Mutations in a nanobody designed against a DUF86 domain-containing protein

The nanobody covers a mostly helical surface of its target, a DUF86 domain-containing protein, where two helical stretches and the loop between them present a mixture of nonpolar, polar and charged side chains. All structures and binding outcomes described here are computed, and none has been checked by experiment.

Target sequence: MQREALKYLYDILAAAEKVQRFVAGSSEDDYLSDELLQSAVERQFEIIGEAIGKLHKIAPDEAERFVDYKKMIAFRNVLIHGYATIDPVIVWGVVESNLNDVLNQAREALSAD

Starting nanobody: EVKLVESGGGLVQPGGSLRLSCAASGRTDFPLLIGWYRQTPGKQRDLVAGIVLFGKLIYGDSVKGRFTISRDNTKNTVYLQMNSLKPEDTAVYYCAALNILPDQTTVSQYWGQGTQVTVSS

In silico complex, binder last:
């Protein structure tokens, strides 16, 4: 695997692990009432989506192993271009439904190398 | 362009049930959300229920346990089953789609014309 592709995979993993740490012990209600936590989590999803997009340009096979990678890229675009605050319950839904898949797939890709 | 058409509103007694339908046509490849908002006069539209990115179902606190959202992908239709209806559920219910096209960087918002739900004894 190309060295640049490994960099993007590490960026994805590091950002996903930050989300996992940031939300550890938080309920949905805790997240919805914590604007600092919301901002921190949103930033990490922006990094994840950007890194997946860059990975896709140089190693599309690796990027396409991420479940619904196109949706992760689109989610980053929403977070960046959403001048009006995105409803935090939507972001929390992504944490609950997708974060573990991102973690597992980044770890798998890096362990195979 | 996305076109949304609601149906199923009406007058119902407290404790009753209604099922709302939203037929979607047009391009819905990357919905951030497809679902239901409601509005009472003089207030902002509040989220009732939605299907968000990656298929997660979300609900407003006041309807959890009473309302169920579902989707039939073959008919491109979203349903809201409303049980144990209360007078405070009286509102205009709007189907909404927040959508990103693959070749665009902006979020497009699409709204139905709304359907009235009235819960009164």
């Amino acid at each position: 695997m190309q060295r640049e592709a490994l960099k993007y995979l590490y960026d994805i993993l590091a950002a996903a692990e930050k989300v996992q740490r940031f939300v550890a012990g938080s309920s949905e209600d805790d997240y919805l009432s914590d604007e600092l936590l919301q901002s921190a989590v949103e930033r990490q999803f922006e990094i994840i989506g950007e890194a997946i997009g860059k990975l896709h340009k140089i190693a599309p096979d690796e990027a396409e192993r991420f479940v619904d990678y196109k949706k992760m890229i689109a989610f980053r675009n929403v977070l960046i271009h959403g001048y009006a605050t995105i409803d935090p319950v939507i972001v929390w839904g992504v944490v609950e439904s997708n974060l573990n898949d991102v973690l597992n797939q980044a770890r798998e890709a890096l362990s195979a190398d | 362009e996305v076109k949304l058409v609601e149906s199923g509103g009406g007058l119902v007694q407290p404790g009753g049930s209604l099922r709302l339908s939203c037929a979607a046509s047009g391009r819905t490849d990357f919905p951030l959300l497809i679902g239901w908002y409601r509005q009472t006069p003089g207030k902002q539209r509040d989220l009732v229920a939605g299907i968000v990115l990656f298929g997660k179902l979300i609900y407003g606190d006041s309807v959890k346990g009473r309302f169920t959202i579902s989707r039939d992908n073959t008919k491109n239709t979203v349903y809201l089953q409303m049980n144990s209806l209360k007078p405070e559920d009286t509102a205009v219910y709007y189907c909404a789609a927040l959508n990103i096209l693959p070749d665009q960087t902006t979020v497009s918002q699409y709204w139905g014309q709304g359907t009235q739900v009235t819960v009164s004894s």

Residues are numbered sequentially along each chain, not by an antibody scheme. All three binding loops, CDR1 to CDR3, reach the target in the starting model. Every mutation is in the binder, and each mutant is built on the best design so far.

The first mutant combines F30M in CDR1 with K56Y in CDR2. F30 rests against target K70 and K71, while K56 lies on target G93 and forms a salt bridge with target E96. The predicted effect of the pair on binding is positive, and both mutations are kept. M30 has the same neighbors as the phenylalanine, and Y56 gives up the salt bridge to lie against target G93 and E96. A flat ring may cover the helix well where glycine leaves it exposed, though either mutation could account for the gain.

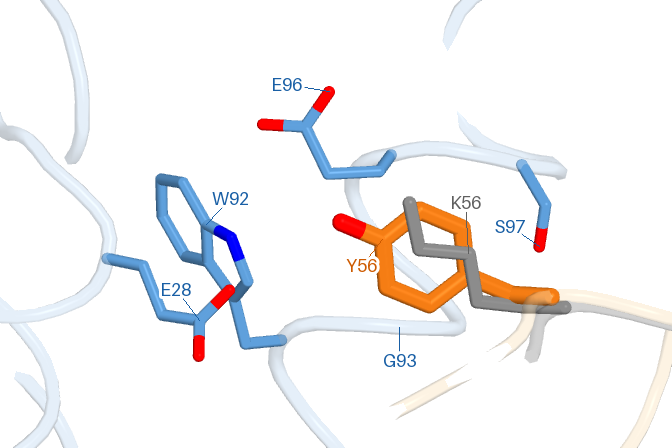
K56Y near target E28, W92, G93, E96 and S97, with the old side chain in gray, the new one in orange and target residues in blue. These views use one predicted model apiece and draw its polar contacts as dashes; the discussion ignores those that don't recur across predictions.

Y56R replaces the tyrosine lying on target G93 and E96. Should the binder carry this arginine, its affinity is expected to fall sharply, so Y56 stays. The mutant cannot be placed reliably on the target. Because lysine is accommodated here in the starting design, positive charge alone is an unlikely cause; loss of the ring, together with arginine's larger charged group, may be responsible.

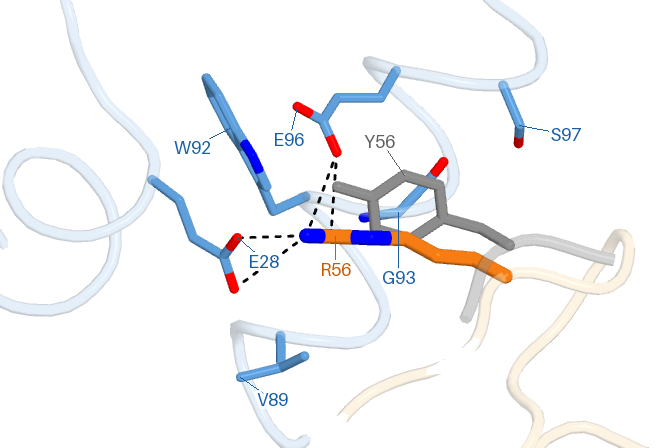
Y56R with target E28, V89, W92, G93, E96 and S97.

D103S and T106S alter CDR3, where D103 has no persistent contact with the target and T106 only grazes target H81. For this variant, the modelled interface binds about as well as before, and neither mutation is retained. Neither serine makes a lasting contact, which suggests that these side chains contribute little to the interface.

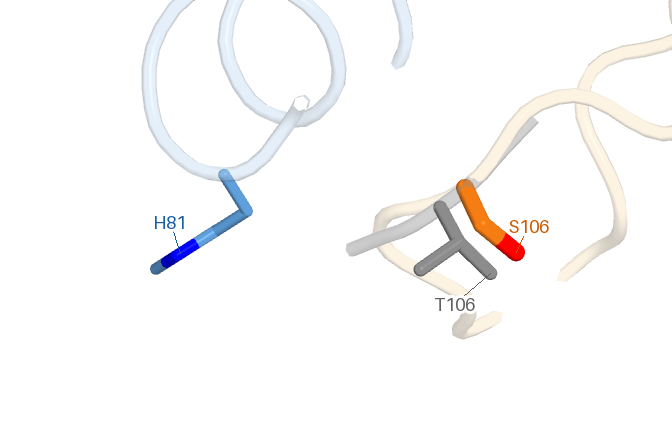
T106S beside target H81.

L32I in CDR1 is paired with L53Q in CDR2. L32 sits against target F75, I86 and I90, and L53 against target K71 and F75. The computed effect on binding is strongly negative, and both leucines remain. No dependable bound arrangement emerges. Glutamine brings a polar amide to an aromatic surface, and isoleucine moves the side-chain branch closer to the backbone; either could disturb the fit around target F75.

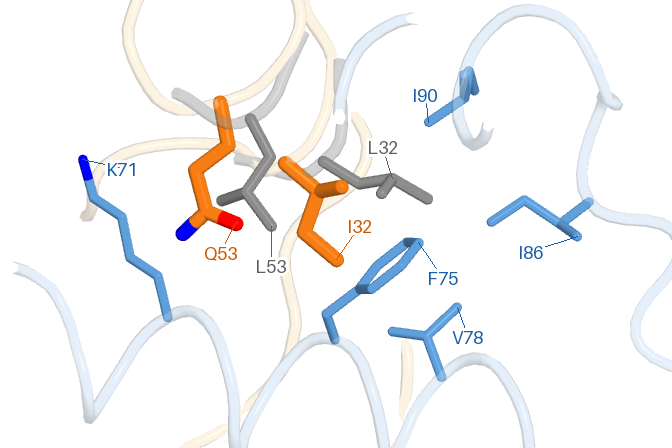
L32I and L53Q, overlaid on the earlier design's pose, with target K71, F75, V78, I86 and I90.

L53E and F54N change adjacent CDR2 residues. L53 touches target K71 and F75, while F54 nestles among target D68, K71, M72, V94 and N98. With both mutations, the binder's affinity is predicted to drop steeply, and the pair is discarded. The model finds no convincing way to seat this mutant. Two polar side chains probably cannot replace the nonpolar surface buried by leucine and phenylalanine, even with a target lysine near the glutamate.

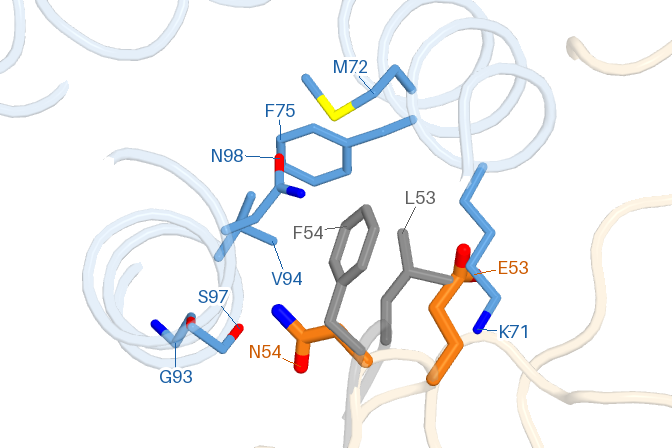
L53E and F54N, overlaid on the earlier design's pose, with target K71, M72, F75, V94 and N98.

M30W and L53W introduce tryptophans where M30 meets target K70 and K71 and L53 meets target K71 and F75. For this variant, the interface is predicted to bind worse, and the best design so far is unchanged. W30 only brushes target K71, and W53 touches target K71 and V94 but leaves F75. Binder F54 loses target V94, and binder L32 loses target I86. The large ring at position 53 may compete with its neighbor for space, although W30 could share the blame.

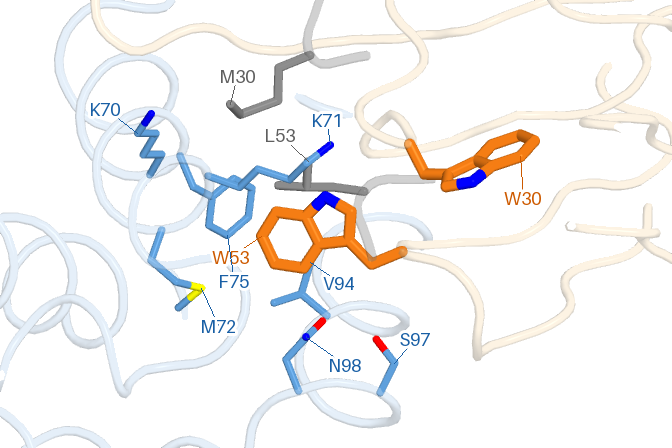
M30W and L53W with target K70, K71, M72, F75 and V94.

V52T swaps a methyl group for a hydroxyl on a CDR2 residue that leans on target I90. The predicted effect on binding is positive, and T52 is carried forward. The threonine only lightly touches target I90 and G93, but binder L53 gains a backbone hydrogen bond to target K71. A salt bridge between framework K64 of the binder and target E28 is lost. The benefit may come from a small resettling of CDR2 more than from the threonine's own contacts.

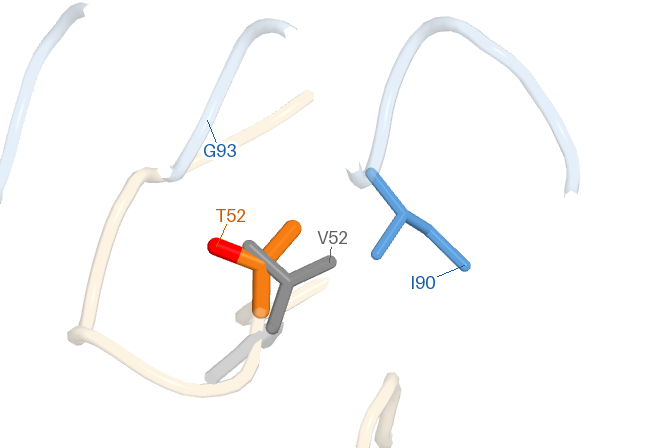
V52T beside target I90 and G93.

L32W enlarges the CDR1 residue that contacts target F75, I86 and I90. Should the binder carry it, its computed affinity falls greatly, so L32 is retained. The position of the mutant on the target is uncertain. Tryptophan is also hydrophobic, so the likely difficulty is its size or shape in a space that accommodates leucine.

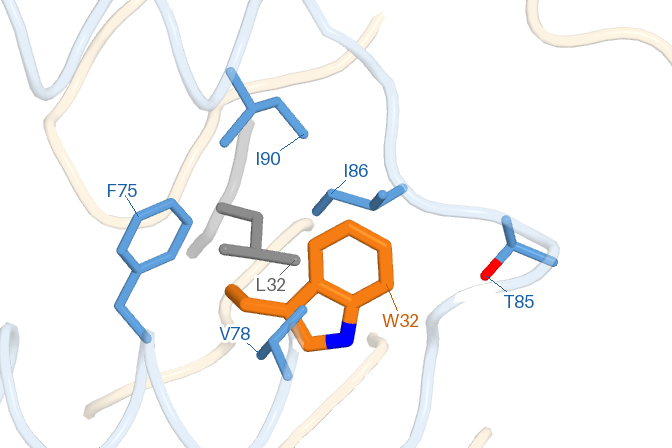
L32W with target F75, V78, T85, I86 and I90.

L101S and P102A change two CDR3 residues with no lasting target contact. For this variant, the modelled interface binds better, and both mutations join the best design so far. Neither new residue engages the target steadily, and binder L32 loses its contact with target I86. The contacts do not explain the gain, though removing a proline and a leucine might alter the loop's preferred shape.

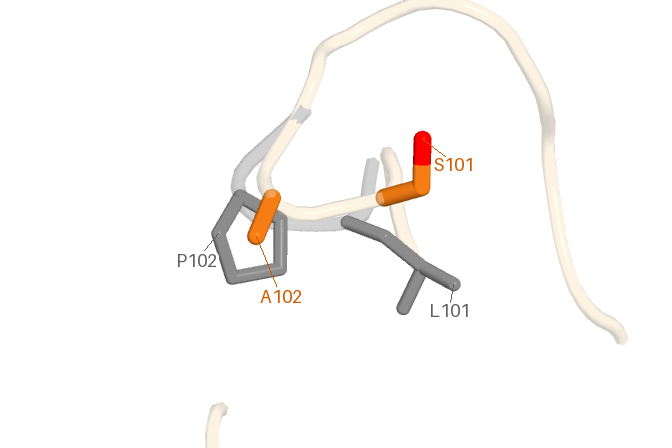
L101S and P102A, with no target residue near enough to be drawn.

L53Y and Y56R both fall in CDR2. L53 lies against target K71 and F75 and has its backbone hydrogen bond to that lysine. Y56 by now covers target W92, G93 and E96, with a hydrogen bond to target E28 and a backbone hydrogen bond to target S97. The predicted effect on binding is severely negative, and neither mutation is adopted. No trustworthy complex is obtained. Y56R has a similar result alone and may be sufficient here, so little can be concluded about tyrosine at position 53.

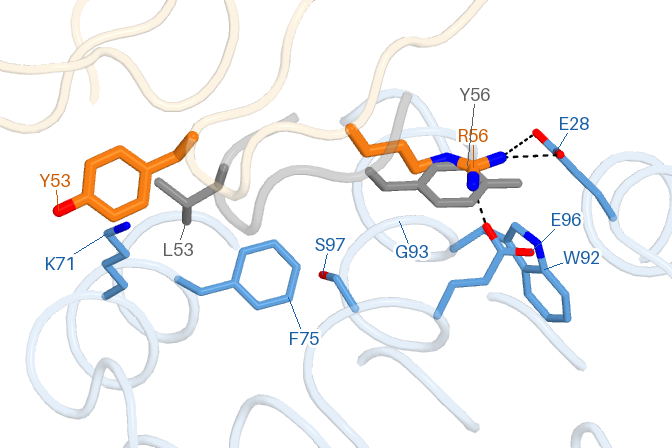
L53Y and Y56R with target E28, K71, F75, W92, G93, E96 and S97.

I100W and T105H place rings in CDR3, where I100 contacts target A74 and V78 and T105 contacts target H81. If the binder takes both, its affinity is expected to fall, and the pair is set aside. W100 reaches target N77, V78 and H81, while H105 barely meets target H81. Elsewhere, binder L32 trades target F75 and I90 for V78, and binder M30 loses target K70. The added bulk in CDR3 may shift the nanobody enough to unseat CDR1.

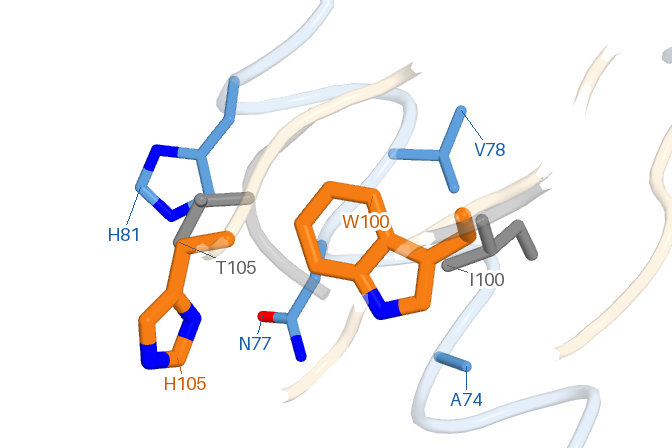
I100W and T105H with target A74, N77, V78 and H81.

Y56L is combined with I100F. Y56 spans target W92, G93 and E96 and has hydrogen bonds to target E28 and S97, while I100 rests on target A74 and V78. For this variant, the interface is predicted to bind far worse, so Y56 and I100 stay. The model is too uncertain to assign new contacts. Leucine lacks the tyrosine's flat face and hydroxyl, and phenylalanine may crowd position 100, but the two effects cannot be separated.

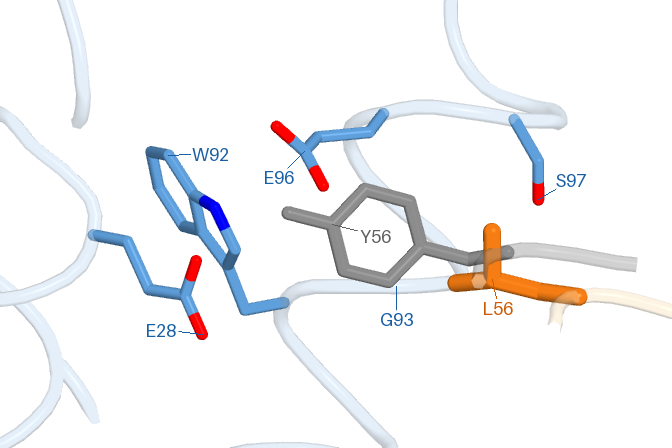
Y56L with target E28, W92, G93, E96 and S97.

T28V and P31M modify CDR1 at two binder positions that make no steady contact with the target. Their computed effect on binding is positive, and both are kept. V28 and M31 likewise form no persistent contacts, while binder Y56 now also presses against target E28. An indirect effect through loop conformation is plausible, but the contacts do not establish one or show which mutation matters.

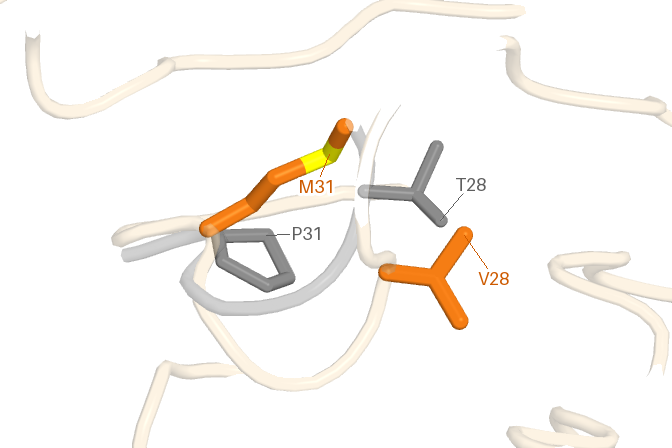
T28V and P31M, with no target residue close enough to appear.

F54D in CDR2 accompanies T105Q in CDR3. F54 is surrounded by target D68, K71, M72, V94 and N98, and T105 touches target H81. Should the binder carry both, its predicted affinity falls a long way, and the mutant is dropped. No well-defined binding mode is found. Aspartate is the likelier cause, since it removes the ring and would put a negative charge near target M72, V94 and the acidic D68, though T105Q is not tested alone.

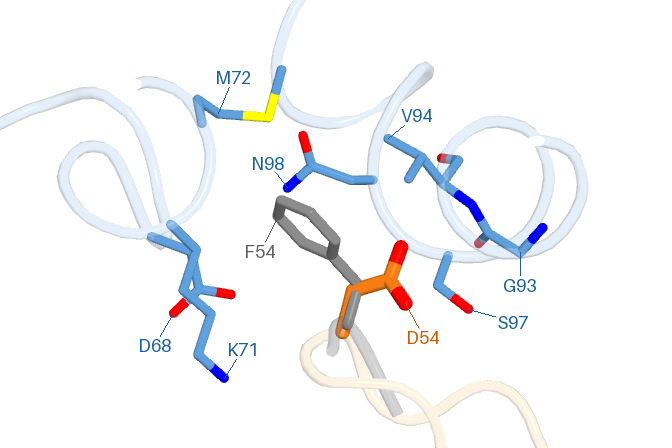
F54D, overlaid on the earlier design's pose, with target D68, K71, M72, V94 and N98.

L32Y replaces the leucine that now contacts target F75 and I90. For this variant, the modelled interface binds much worse, and L32 remains. The nanobody has no reliable placement on the target. As with tryptophan, a rigid ring probably fits poorly here, and the hydroxyl may lack a partner on this nonpolar patch.

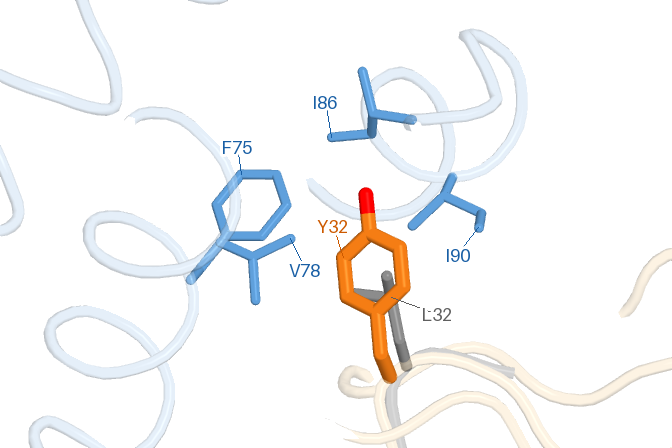
L32Y with target F75, V78, I86 and I90.

L32T and L53E change both leucines that meet target F75. L32 also touches target I90, and L53 has both a packing contact and a backbone hydrogen bond with target K71. The predicted effect on binding is strongly negative, and neither mutation is kept. No credible bound structure results. A shorter, more polar threonine and a charged glutamate would both be expected to cover target F75 poorly, although their separate contributions are unknown.

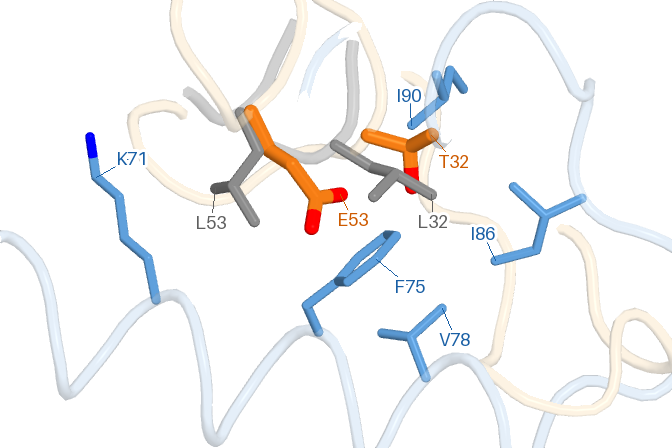
L32T and L53E, overlaid on the earlier design's pose, with target K71, F75, V78, I86 and I90.

The best design overall carries T28V, F30M, P31M, V52T, K56Y, L101S and P102A. It is predicted to bind far better than the starting nanobody, and its interface is modelled with confidence.

Final nanobody: EVKLVESGGGLVQPGGSLRLSCAASGRVDMMLLIGWYRQTPGKQRDLVAGITLFGYLIYGDSVKGRFTISRDNTKNTVYLQMNSLKPEDTAVYYCAALNISADQTTVSQYWGQGTQVTVSS

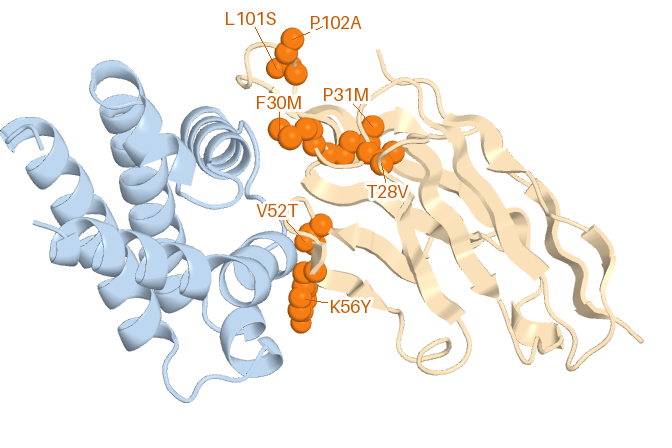
The whole final complex, with the target in pale blue, the binder in pale orange and side chains that differ from the start as orange spheres.

The predictions favor a binder that covers this helical surface with nonpolar and aromatic side chains of closely matched size. Leucines at binder positions 32 and 53 share target F75, the former also reaching target I90. Phenylalanine at 54 sits by target M72 and V94, and tyrosine at 56 lies over target W92, G93 and E96 while hydrogen-bonding to target E28. Target K71 is held by binder M30, L53 and F54 and by backbone hydrogen bonds with binder D29 and L53. Around this center, binder I58 meets target V89, binder I100 and V107 cover target V78, binder Q104 hydrogen-bonds to target N77, and binder T105 touches target H81.

The predictions disfavor large aromatic rings at binder position 32 and arginine at 56. On the less direct evidence of paired mutations, they also disfavor polar or acidic residues at 53 and 54 and added bulk at 53 and 100. They favor keeping the central side chains in place, with threonine at 52, and refining the CDR1 and CDR3 positions just outside the contact surface.